# Sequence changes in an antibody Fv against a Reinekea PPC domain-containing protein

Target sequence: QELHYGPVPIAMQSDFLASITGTHDADLYVRFSSSPSTTSYDCRPYNSGSLETCALTAPAGTSSAYVMVRGYSAQASDFELTLTYFPE

Starting Fv: VH: QVQLQQSGPGLVKPSQTLSLTCAISGDSISNDNALWNWIRQSPSRGLEWLGRIYVGRTQWNDYALSVKSRITINPDTSKNQFSLQLNSVTPEDTAVYYCARRQQNGIPGLGIWGQGTLVTVSS VL: DIQMTQSPSSLSASVGDRVTITCRASQTILPFLAWYQQKPGKAPKLLIYAADRLQSGVPSRFSGSGSGTDFTLTISSLQPEDFATYYCQQGRSLYTFGQGTKVEIK

The two are predicted to dock like this:
């Protein structure tokens, strides 16, 4: 039900893009510096389409991002997760 | 229907401080999913991003390198506003100044802009 | 700073023409490239983000492509309301804009 990715090494002050496509029952969570949860995240989109996107900017002093995909039947084969970023 | 309304003087003398305010309606400056930006535009330099502030779970800002030594962006959460201060201005700081919101979830980019304020730096 | 260079600086075109504008970054910015449209006296309007993703409400005649350092905005069939100035903006590091491309009626 929860698939966790990271740490992803990122450059501070840069944009970080995470997108998922696929089933409507998968939710995207992104957090800098530690793993997200359903109550602790920096981005959790609520769009009703098949595409969910987090387009975050890493603050100064940030060197990693963590991503979680959560859902009733969230498996890696049910969605495509795309991360676009600059490593540090 | 988020709207940004700018205010501040349109004429500033060289060596003084340029000060502008951006008032937010339809959203909160403390929105966890928003970054609040200042941009300026002049005929000689075009569009120039100046800086941003985030006022959510934490507070942080970034400034463009060209102005970093002279710029400050501050929130005023009680008034739902944020400000720009640019010290030691010269005529090269003459521009139309815009505030803008960037959303961090959903539709990214500088999607909501203020009306613009022409600031002339002249003796 | 990452410098953004647009080409051409201006062009003249007729309604119905295909218009192509390019933007080159001084170093790789991956797809962190946005395009804006600005009409006289108005603030810029976001058209495209992440190089090729169309903002909601923007007509499908607008498209973006590219990655790395070279990016293109295309208007497939120019309409009267498309006469404006277009700007690219990089999102890799402390945002910078291109100098703009003015599209004028021929």
């Amino acid at each position: 039900q929860e698939l966790h990715y990271g740490p992803v090494p990122i450059a501070m002050q840069s944009d970080f893009l995470a997108s998922i496509t696929g089933t409507h029952d998968a939710d995207l969570y992104v957090r800098f510096s530690s793993s997200p949860s359903t109550t602790s995240y920096d981005c959790r989109p609520y769009n009703s389409g098949s595409l969910e996107t987090c387009a975050l900017t890493a603050p100064a002093g940030t060197s990693s991002a963590y991503v979680m995909v959560r859902g009733y039947s969230a498996q890696a084969s049910d969605f495509e997760l795309t991360l676009t970023y600059f490593p540090e | 229907q988020v709207q940004l309304q700018q205010s501040g003087p349109g004429l500033v003398k060289p060596s003084q401080t340029l000060s502008l305010t951006c008032a937010i309606s339809g959203d909160s400056i403390s929105n966890d999913n928003a970054l609040w930006n200042w941009i300026r535009q002049s005929p000689s330099r075009g569009l120039e991003w100046l800086g941003r502030i985030y006022v959510g779970r934490t507070q942080w800002n970034d400034y463009a390198l060209s102005v970093k030594s002279r710029i400050t962006i501050n929130p005023d959460t009680s008034k739902n506003q944020f400000s720009l201060q640019l010290n030691s201005v010269t005529p090269e700081d003459t521009a139309v100044y815009y505030c803008a919101r960037r959303q961090q979830n959903g539709i990214p980019g500088l999607g909501i802009w203020g009306q613009g304020t022409l600031v002339t730096v002249s003796s | 700073d990452i410098q953004m260079t647009q080409s051409p600086s201006s062009l003249s075109a007729s309604v119905g023409d295909r218009v192509t504008i390019t933007c080159r970054a001084s170093q790789t910015i991956l797809p962190f490239l946005a395009w804006y449209q600005q009409k006289p006296g108005k603030a810029p309007k976001l058209l495209i983000y992440a190089a090729d993703r169309l903002q909601s409400g923007v007509p499908s005649r607008f498209s973006g492509s590219g990655s790395g350092t070279d990016f293109t905005l295309t208007i497939s069939s120019l309409q009267p309301e498309d006469f404006a100035t277009y700007y690219c903006q990089q999102g890799r590091s402390l945002y910078t804009f291109g100098q703009g491309t003015k599209v004028e009626i021929k």

The target is a PPC domain-containing protein from Reinekea sp., possibly a single domain of it. The site lies mostly on strands. The heavy chain meets target Thr53 to Pro59 and reaches Gln13 and Tyr41, while the light chain covers target Leu17 and Thr84 to Phe86. Both chains contact target Asp15.

All structures and outcomes here are computed predictions, and none has been measured. Residues are numbered sequentially along each chain, without an antibody numbering scheme. Each design is made from and compared with the parent, the best design so far.

## Heavy-chain R102Y/N105L

Heavy-chain Arg102, in CDR-H3, forms a salt bridge with target Asp15 and hydrogen bonds with target Thr57 and the Ala55 backbone. Heavy-chain Asn105 only grazes target Cys43, Arg44, Pro45 and Thr53. Changing them to tyrosine and leucine is expected to hurt badly, and the parent stays.

The design has no reliable placement on the target. Losing the salt bridge is a plausible cause, but this design cannot separate the two changes.

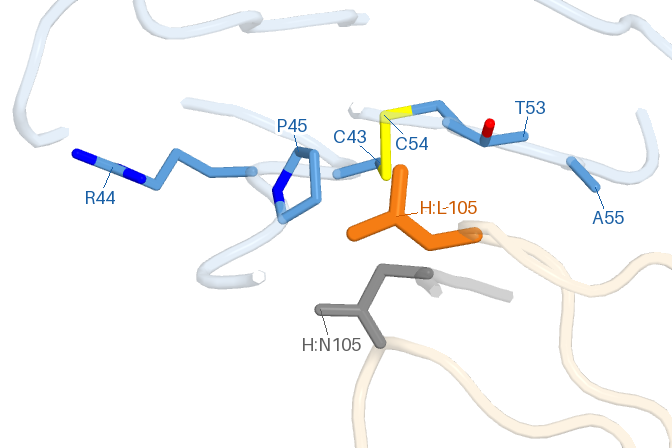
Heavy-chain N105L is laid onto the parent's pose near target Cys43, Pro45 and Thr53, with the old side chain gray, the new one orange and target residues blue. Each close-up shows one of several predicted models, with close polar atoms joined by dashes; only those that persist from model to model count as bonds in the text.

## Heavy-chain R102L

Heavy-chain Arg102, the partner of target Asp15, Ala55 and Thr57, now changes alone, to leucine. This is predicted to be harmful.

No dependable pose emerges. Leucine has neither a charge nor side-chain hydrogen-bond donors, so it probably cannot serve this polar patch.

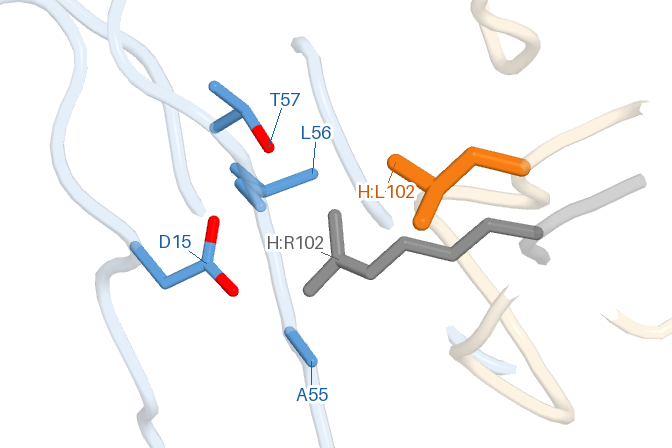
Heavy-chain R102L is shown with target Asp15, Ala55, Leu56 and Thr57.

## Heavy-chain R52M

Heavy-chain Arg52, in CDR-H2, makes only marginal contact with target Gln13 and Thr57. Methionine in its place is expected to hurt.

The binding pose becomes uncertain, which such faint contacts do not explain. The arginine may support neighbouring side chains or contribute through its charge.

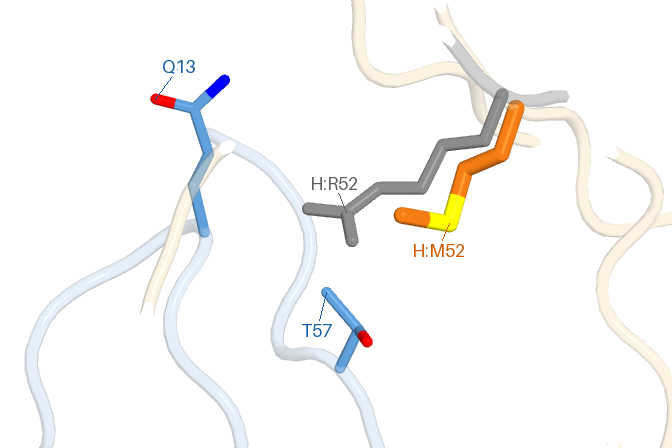
Heavy-chain R52M is shown with target Gln13 and Thr57.

## Heavy-chain W60L

Heavy-chain Trp60, also in CDR-H2, rests against target Thr57 and Pro59. Replacing it with leucine is predicted to be harmful.

The complex cannot be modelled with confidence. Aromatic rings often stack well on proline, and leucine likely offers too little surface here.

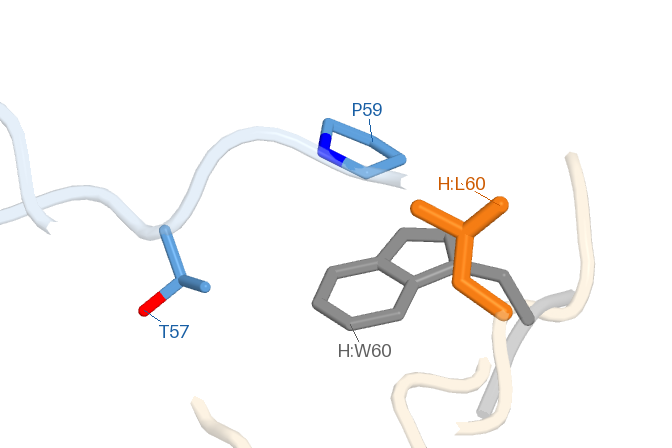
Heavy-chain W60L is laid onto the parent's pose beside target Thr57 and Pro59.

## Light-chain L30W

Light-chain Leu30, in CDR-L1, lies against target Phe86. Changing it to tryptophan is expected to help, and this design becomes the parent.

The tryptophan only brushes target Thr84 and Phe86. Elsewhere, light-chain Arg92 gains a backbone-to-backbone hydrogen bond with target Asp15, while light-chain Arg53 loses its bond to target Ser19. The benefit may come from a shift in how the light chain sits, since the ring's own contacts do not account for it.

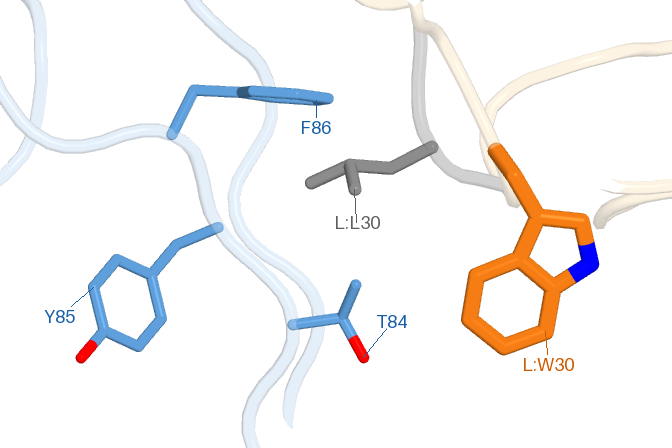
Light-chain L30W is shown with target Thr84, Tyr85 and Phe86.

## Heavy-chain Q104N

Heavy-chain Gln104, in CDR-H3, pairs backbone to backbone with target Ala55, leans on target Leu56 and hydrogen-bonds to the target Thr57 backbone. Shortening it to asparagine is predicted to be harmful.

Asparagine keeps the latter two contacts but loses the backbone pairing, and light-chain Phe32 slips off target Thr84. The shorter side chain may pull the loop out of position as its amide reaches for the target.

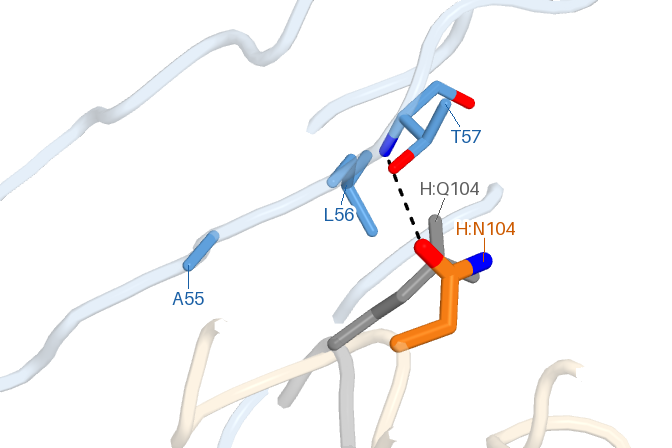
Heavy-chain Q104N appears beside target Ala55, Leu56 and Thr57.

## Heavy-chain R102G

In this parent, heavy-chain Arg102 holds the salt bridge to target Asp15 and the hydrogen bond to the target Ala55 backbone. Glycine here is expected to hurt severely.

No trustworthy pose remains. Removing the side chain takes away both interactions and may also loosen CDR-H3.

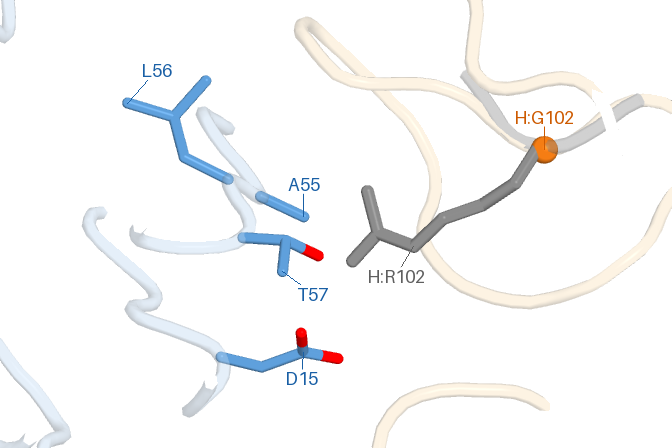
Heavy-chain R102G appears with target Asp15, Ala55, Leu56 and Thr57.

## Light-chain W30K

Light-chain Trp30, in glancing contact with target Thr84 and Phe86, becomes lysine. The change is predicted to be harmless but brings no gain, so tryptophan stays.

Lysine skims the same residues. That such different side chains fare alike suggests that the earlier gain over leucine does not depend on an aromatic ring.

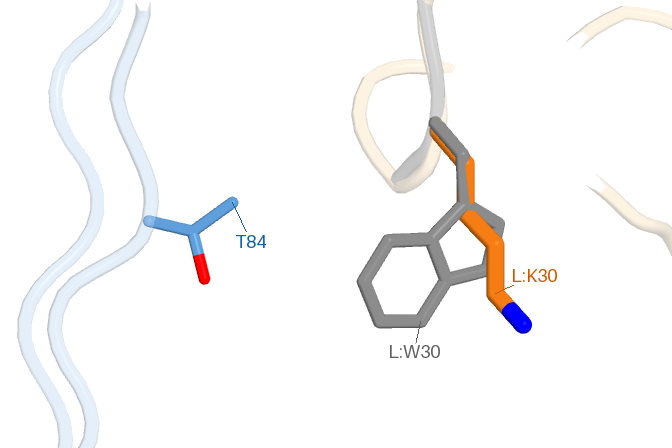
Light-chain W30K is shown near target Thr84.

## Heavy-chain D32N

Heavy-chain Asp32, in CDR-H1, has no consistent contact with the target. Neutralizing it to asparagine is expected to make little difference, and the parent is kept.

Asparagine just reaches target Asp42. Heavy-chain Arg57 comes near the similarly charged target Arg31, and light-chain Phe32 loses its contact with target Thr84. The changed position seems too peripheral for its charge to matter much.

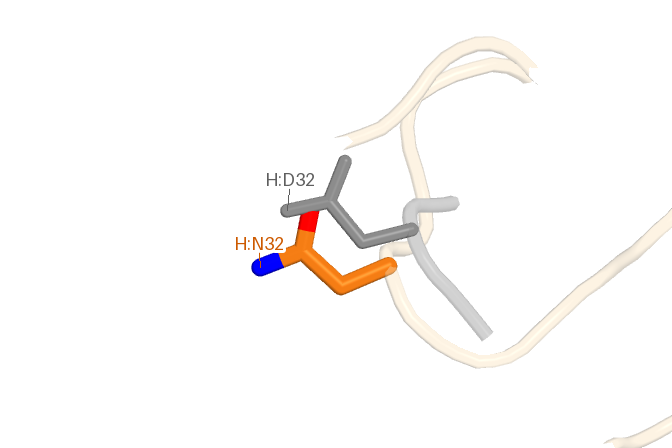
Heavy-chain D32N is shown with no target residue close enough to draw.

## Heavy-chain W60F

Heavy-chain Trp60, spanning target Thr57 and Pro59, becomes phenylalanine. This change is expected to hurt.

The smaller ring still covers target Pro59 but no longer Thr57, although heavy-chain Asn105 gains contact with target Pro45. Taken with the leucine result, this suggests that the position needs the full breadth of the indole ring.

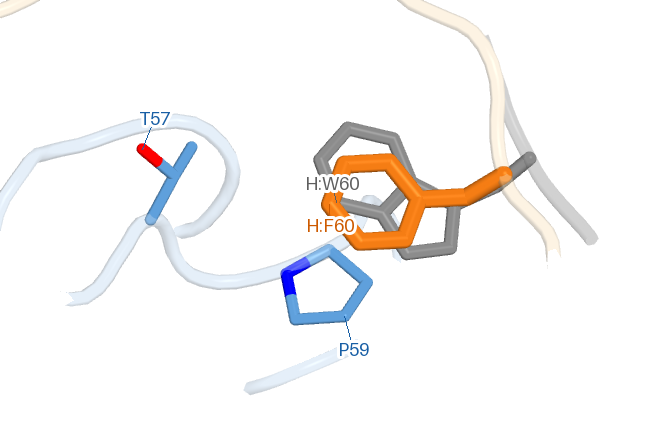
Heavy-chain W60F appears beside target Thr57 and Pro59.

## Light-chain F32L

Light-chain Phe32, in CDR-L1, presses against target Asp15, Phe16, Leu17, Thr84 and Phe86. Leucine in its place is predicted to be very helpful, and the design becomes the parent.

Leucine covers a smaller patch made of target Asp15, Tyr85 and Phe86. Light-chain Pro31 now meets target Tyr85, light-chain Tyr49 meets target Leu17, and heavy-chain Arg102 regains its bond to target Thr57. Heavy-chain Pro108 leaves target Ala55, and light-chain Arg92 loses its backbone bond to target Asp15. The bulkier ring may have kept neighbouring residues from settling, so a side chain that touches more is not necessarily a better fit.

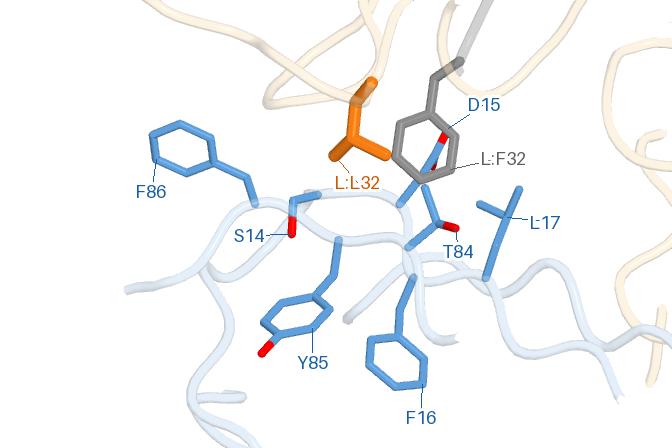
Light-chain F32L is shown among target Asp15, Leu17, Tyr85 and Phe86.

## Heavy-chain Q104N on the light-chain Leu32 parent

Heavy-chain Gln104 still bonds to the backbones of target Ala55 and Thr57 and rests on Leu56. In this setting, asparagine is predicted to be very harmful.

This time the contacts with target Ala55 and Leu56 survive, but the bond to Thr57 goes. Light-chain Tyr49 also parts from target Leu17. Asparagine gives up a different bond in each parent, which suggests that it is too short to hold both.

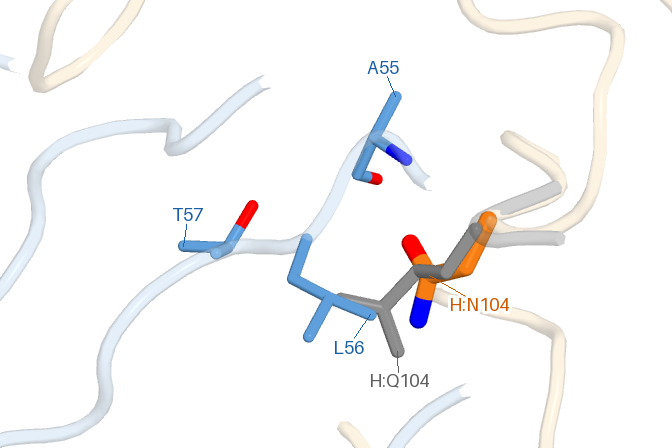
Heavy-chain Q104N is drawn with target Ala55, Leu56 and Thr57.

## Heavy-chain N105T / light-chain G91S

Heavy-chain Asn105 sits loosely by target Cys43, Arg44, Pro45 and Thr53. Light-chain Gly91, in CDR-L3, shares a backbone hydrogen bond with target Asp15. Changing them to threonine and serine is expected to help, and both changes pass into the parent.

Serine keeps the backbone bond and adds packing and a further hydrogen bond to target Asp15, as light-chain Tyr95 gives up its contacts there. Threonine remains only lightly engaged. Heavy-chain Leu35, Arg57 and Pro108 settle against target Thr57, Tyr41 and Ala55, respectively. A small hydroxyl group suits a carboxylate, but neither change is tested alone, so the credit belongs to the pair.

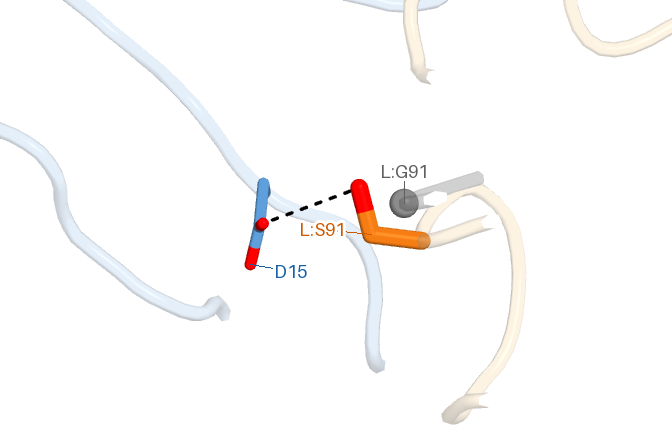
Light-chain G91S is shown with target Asp15.

## Light-chain S91F

Light-chain Ser91, nestled against target Asp15 and hydrogen-bonded to it, becomes phenylalanine. The change is predicted to be harmful.

Those hydrogen bonds vanish, leaving only a faint touch. Light-chain Pro31 and Leu32 pick up target Leu17, while light-chain Thr28 and Pro31 lose target Phe86 and Tyr85, respectively. A large nonpolar ring probably fits poorly beside the aspartate and displaces its neighbours.

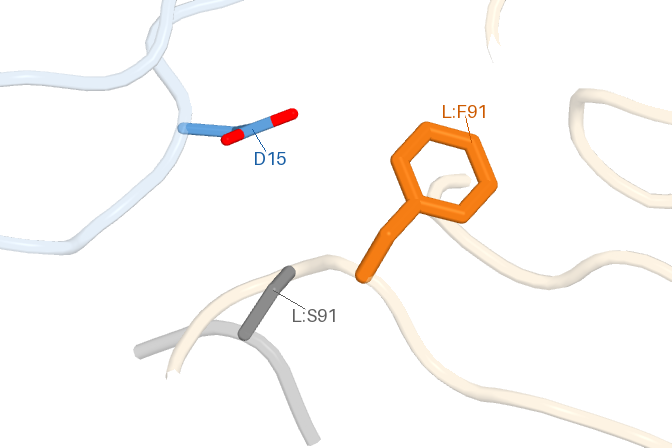
Light-chain S91F appears beside target Asp15.

## Heavy-chain G106M / light-chain I29W

Heavy-chain Gly106, in CDR-H3, pairs its backbone with that of target Thr53, and light-chain Ile29, in CDR-L1, scarcely reaches target Phe86. Replacing them with methionine and tryptophan is expected to hurt.

The backbone bond is lost, and neither new side chain makes firm contact. CDR-L1 also reshuffles, with light-chain Trp30 and Pro31 taking over from Thr28 against target Phe86. Glycine may allow a backbone shape that methionine disfavors, though either change could be responsible.

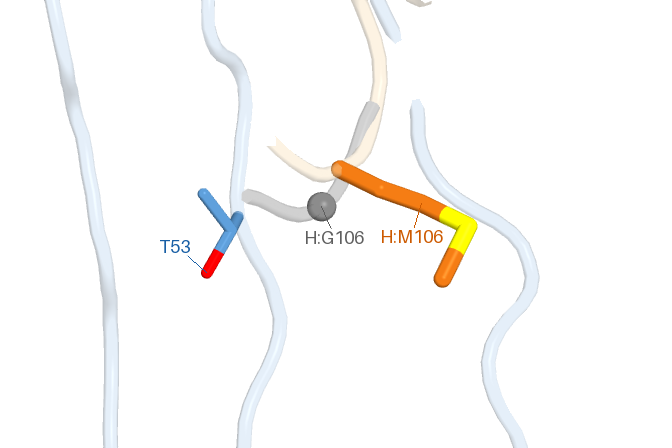
Heavy-chain G106M is shown with target Thr53.

## Light-chain L32V

Light-chain Leu32 fits against target Asp15, Tyr85 and Phe86. Trimming it to valine is predicted to be harmful.

Valine contacts target Leu17 and Phe86 instead. Light-chain Thr28 and Pro31 lose target Phe86 and Tyr85, and heavy-chain Leu35 loses target Thr57. The position seems to prefer an intermediate size, with phenylalanine too bulky and valine too short.

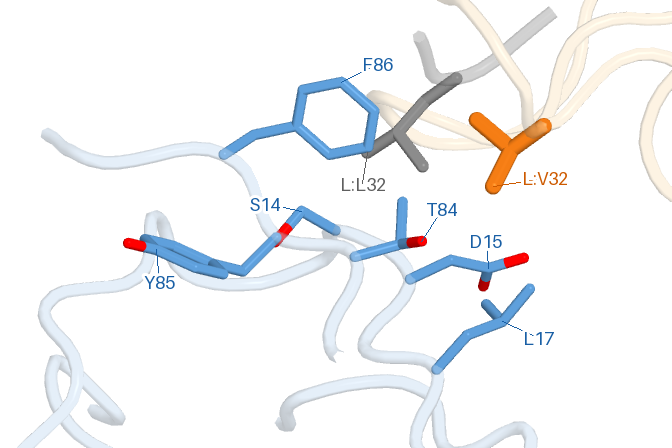
Light-chain L32V is drawn among target Asp15, Leu17, Tyr85 and Phe86.

## Heavy-chain T105W / light-chain I29M

Heavy-chain Thr105 lightly touches target Cys43, Pro45, Thr53 and Ala55, and light-chain Ile29 grazes target Phe86. Changing them to tryptophan and methionine is expected to hurt, so the parent stays.

Tryptophan lies against target Cys43, Pro45 and Leu56, while methionine remains marginal. The light chain gains hydrogen bonds to target Ser14, Ser19 and Thr53. However, heavy-chain Gly106 loses its backbone bond to target Thr53, and some packing on target Tyr41 and Tyr85 goes too. The large ring may lever CDR-H3 away from the strand, but its effect is not isolated.

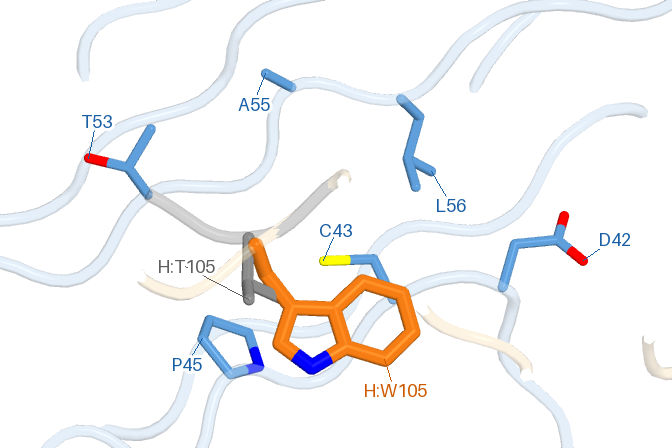
Heavy-chain T105W is shown with target Cys43, Pro45, Thr53 and Leu56.

## The resulting Fv

The best design carries heavy-chain N105T and light-chain L30W/F32L/G91S. Together these changes are expected to help greatly relative to the starting Fv, and the interface is modelled with confidence.

Final Fv: VH: QVQLQQSGPGLVKPSQTLSLTCAISGDSISNDNALWNWIRQSPSRGLEWLGRIYVGRTQWNDYALSVKSRITINPDTSKNQFSLQLNSVTPEDTAVYYCARRQQTGIPGLGIWGQGTLVTVSS VL: DIQMTQSPSSLSASVGDRVTITCRASQTIWPLLAWYQQKPGKAPKLLIYAADRLQSGVPSRFSGSGSGTDFTLTISSLQPEDFATYYCQQSRSLYTFGQGTKVEIK

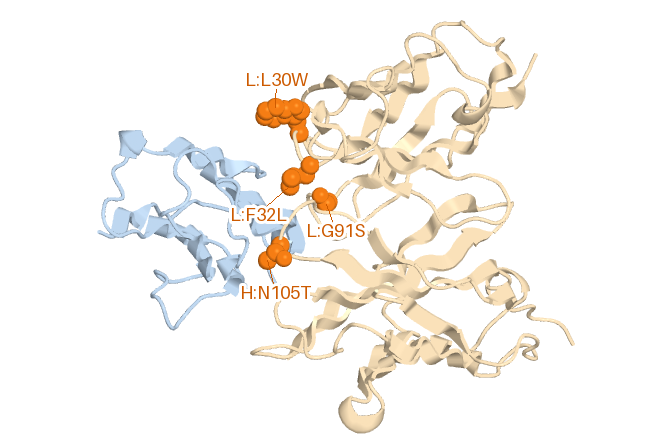
The whole final complex shows the target in pale blue and the binder in pale orange, with side chains that differ from the start as orange spheres.

## What this target wants from a binder

The predictions favor polar partners around target Asp15: arginine at heavy-chain 102 for the salt bridge, and a small residue such as serine at light-chain 91 that preserves the backbone bond. Along the target strand from Thr53 to Thr57, they favor hydrogen bonds to the backbone, made with the reach of heavy-chain Gln104 and probably the flexibility of heavy-chain Gly106.

For packing, they favor matched sizes: broad tryptophan at heavy-chain 60 over target Thr57 and Pro59, and mid-sized leucine at light-chain 32 against target Asp15, Tyr85 and Phe86. The rim is more tolerant. Light-chain 30 accepts tryptophan or lysine, and heavy-chain 32 accepts aspartate or asparagine.

The predictions argue against replacing heavy-chain Arg102, shrinking heavy-chain Trp60 or Gln104, or putting a large ring at light-chain 91. They also favor keeping heavy-chain Arg52 despite its faint contacts and, more tentatively, avoiding bulk at heavy-chain 105 and 106, where it coincides with loss of the backbone bond to target Thr53.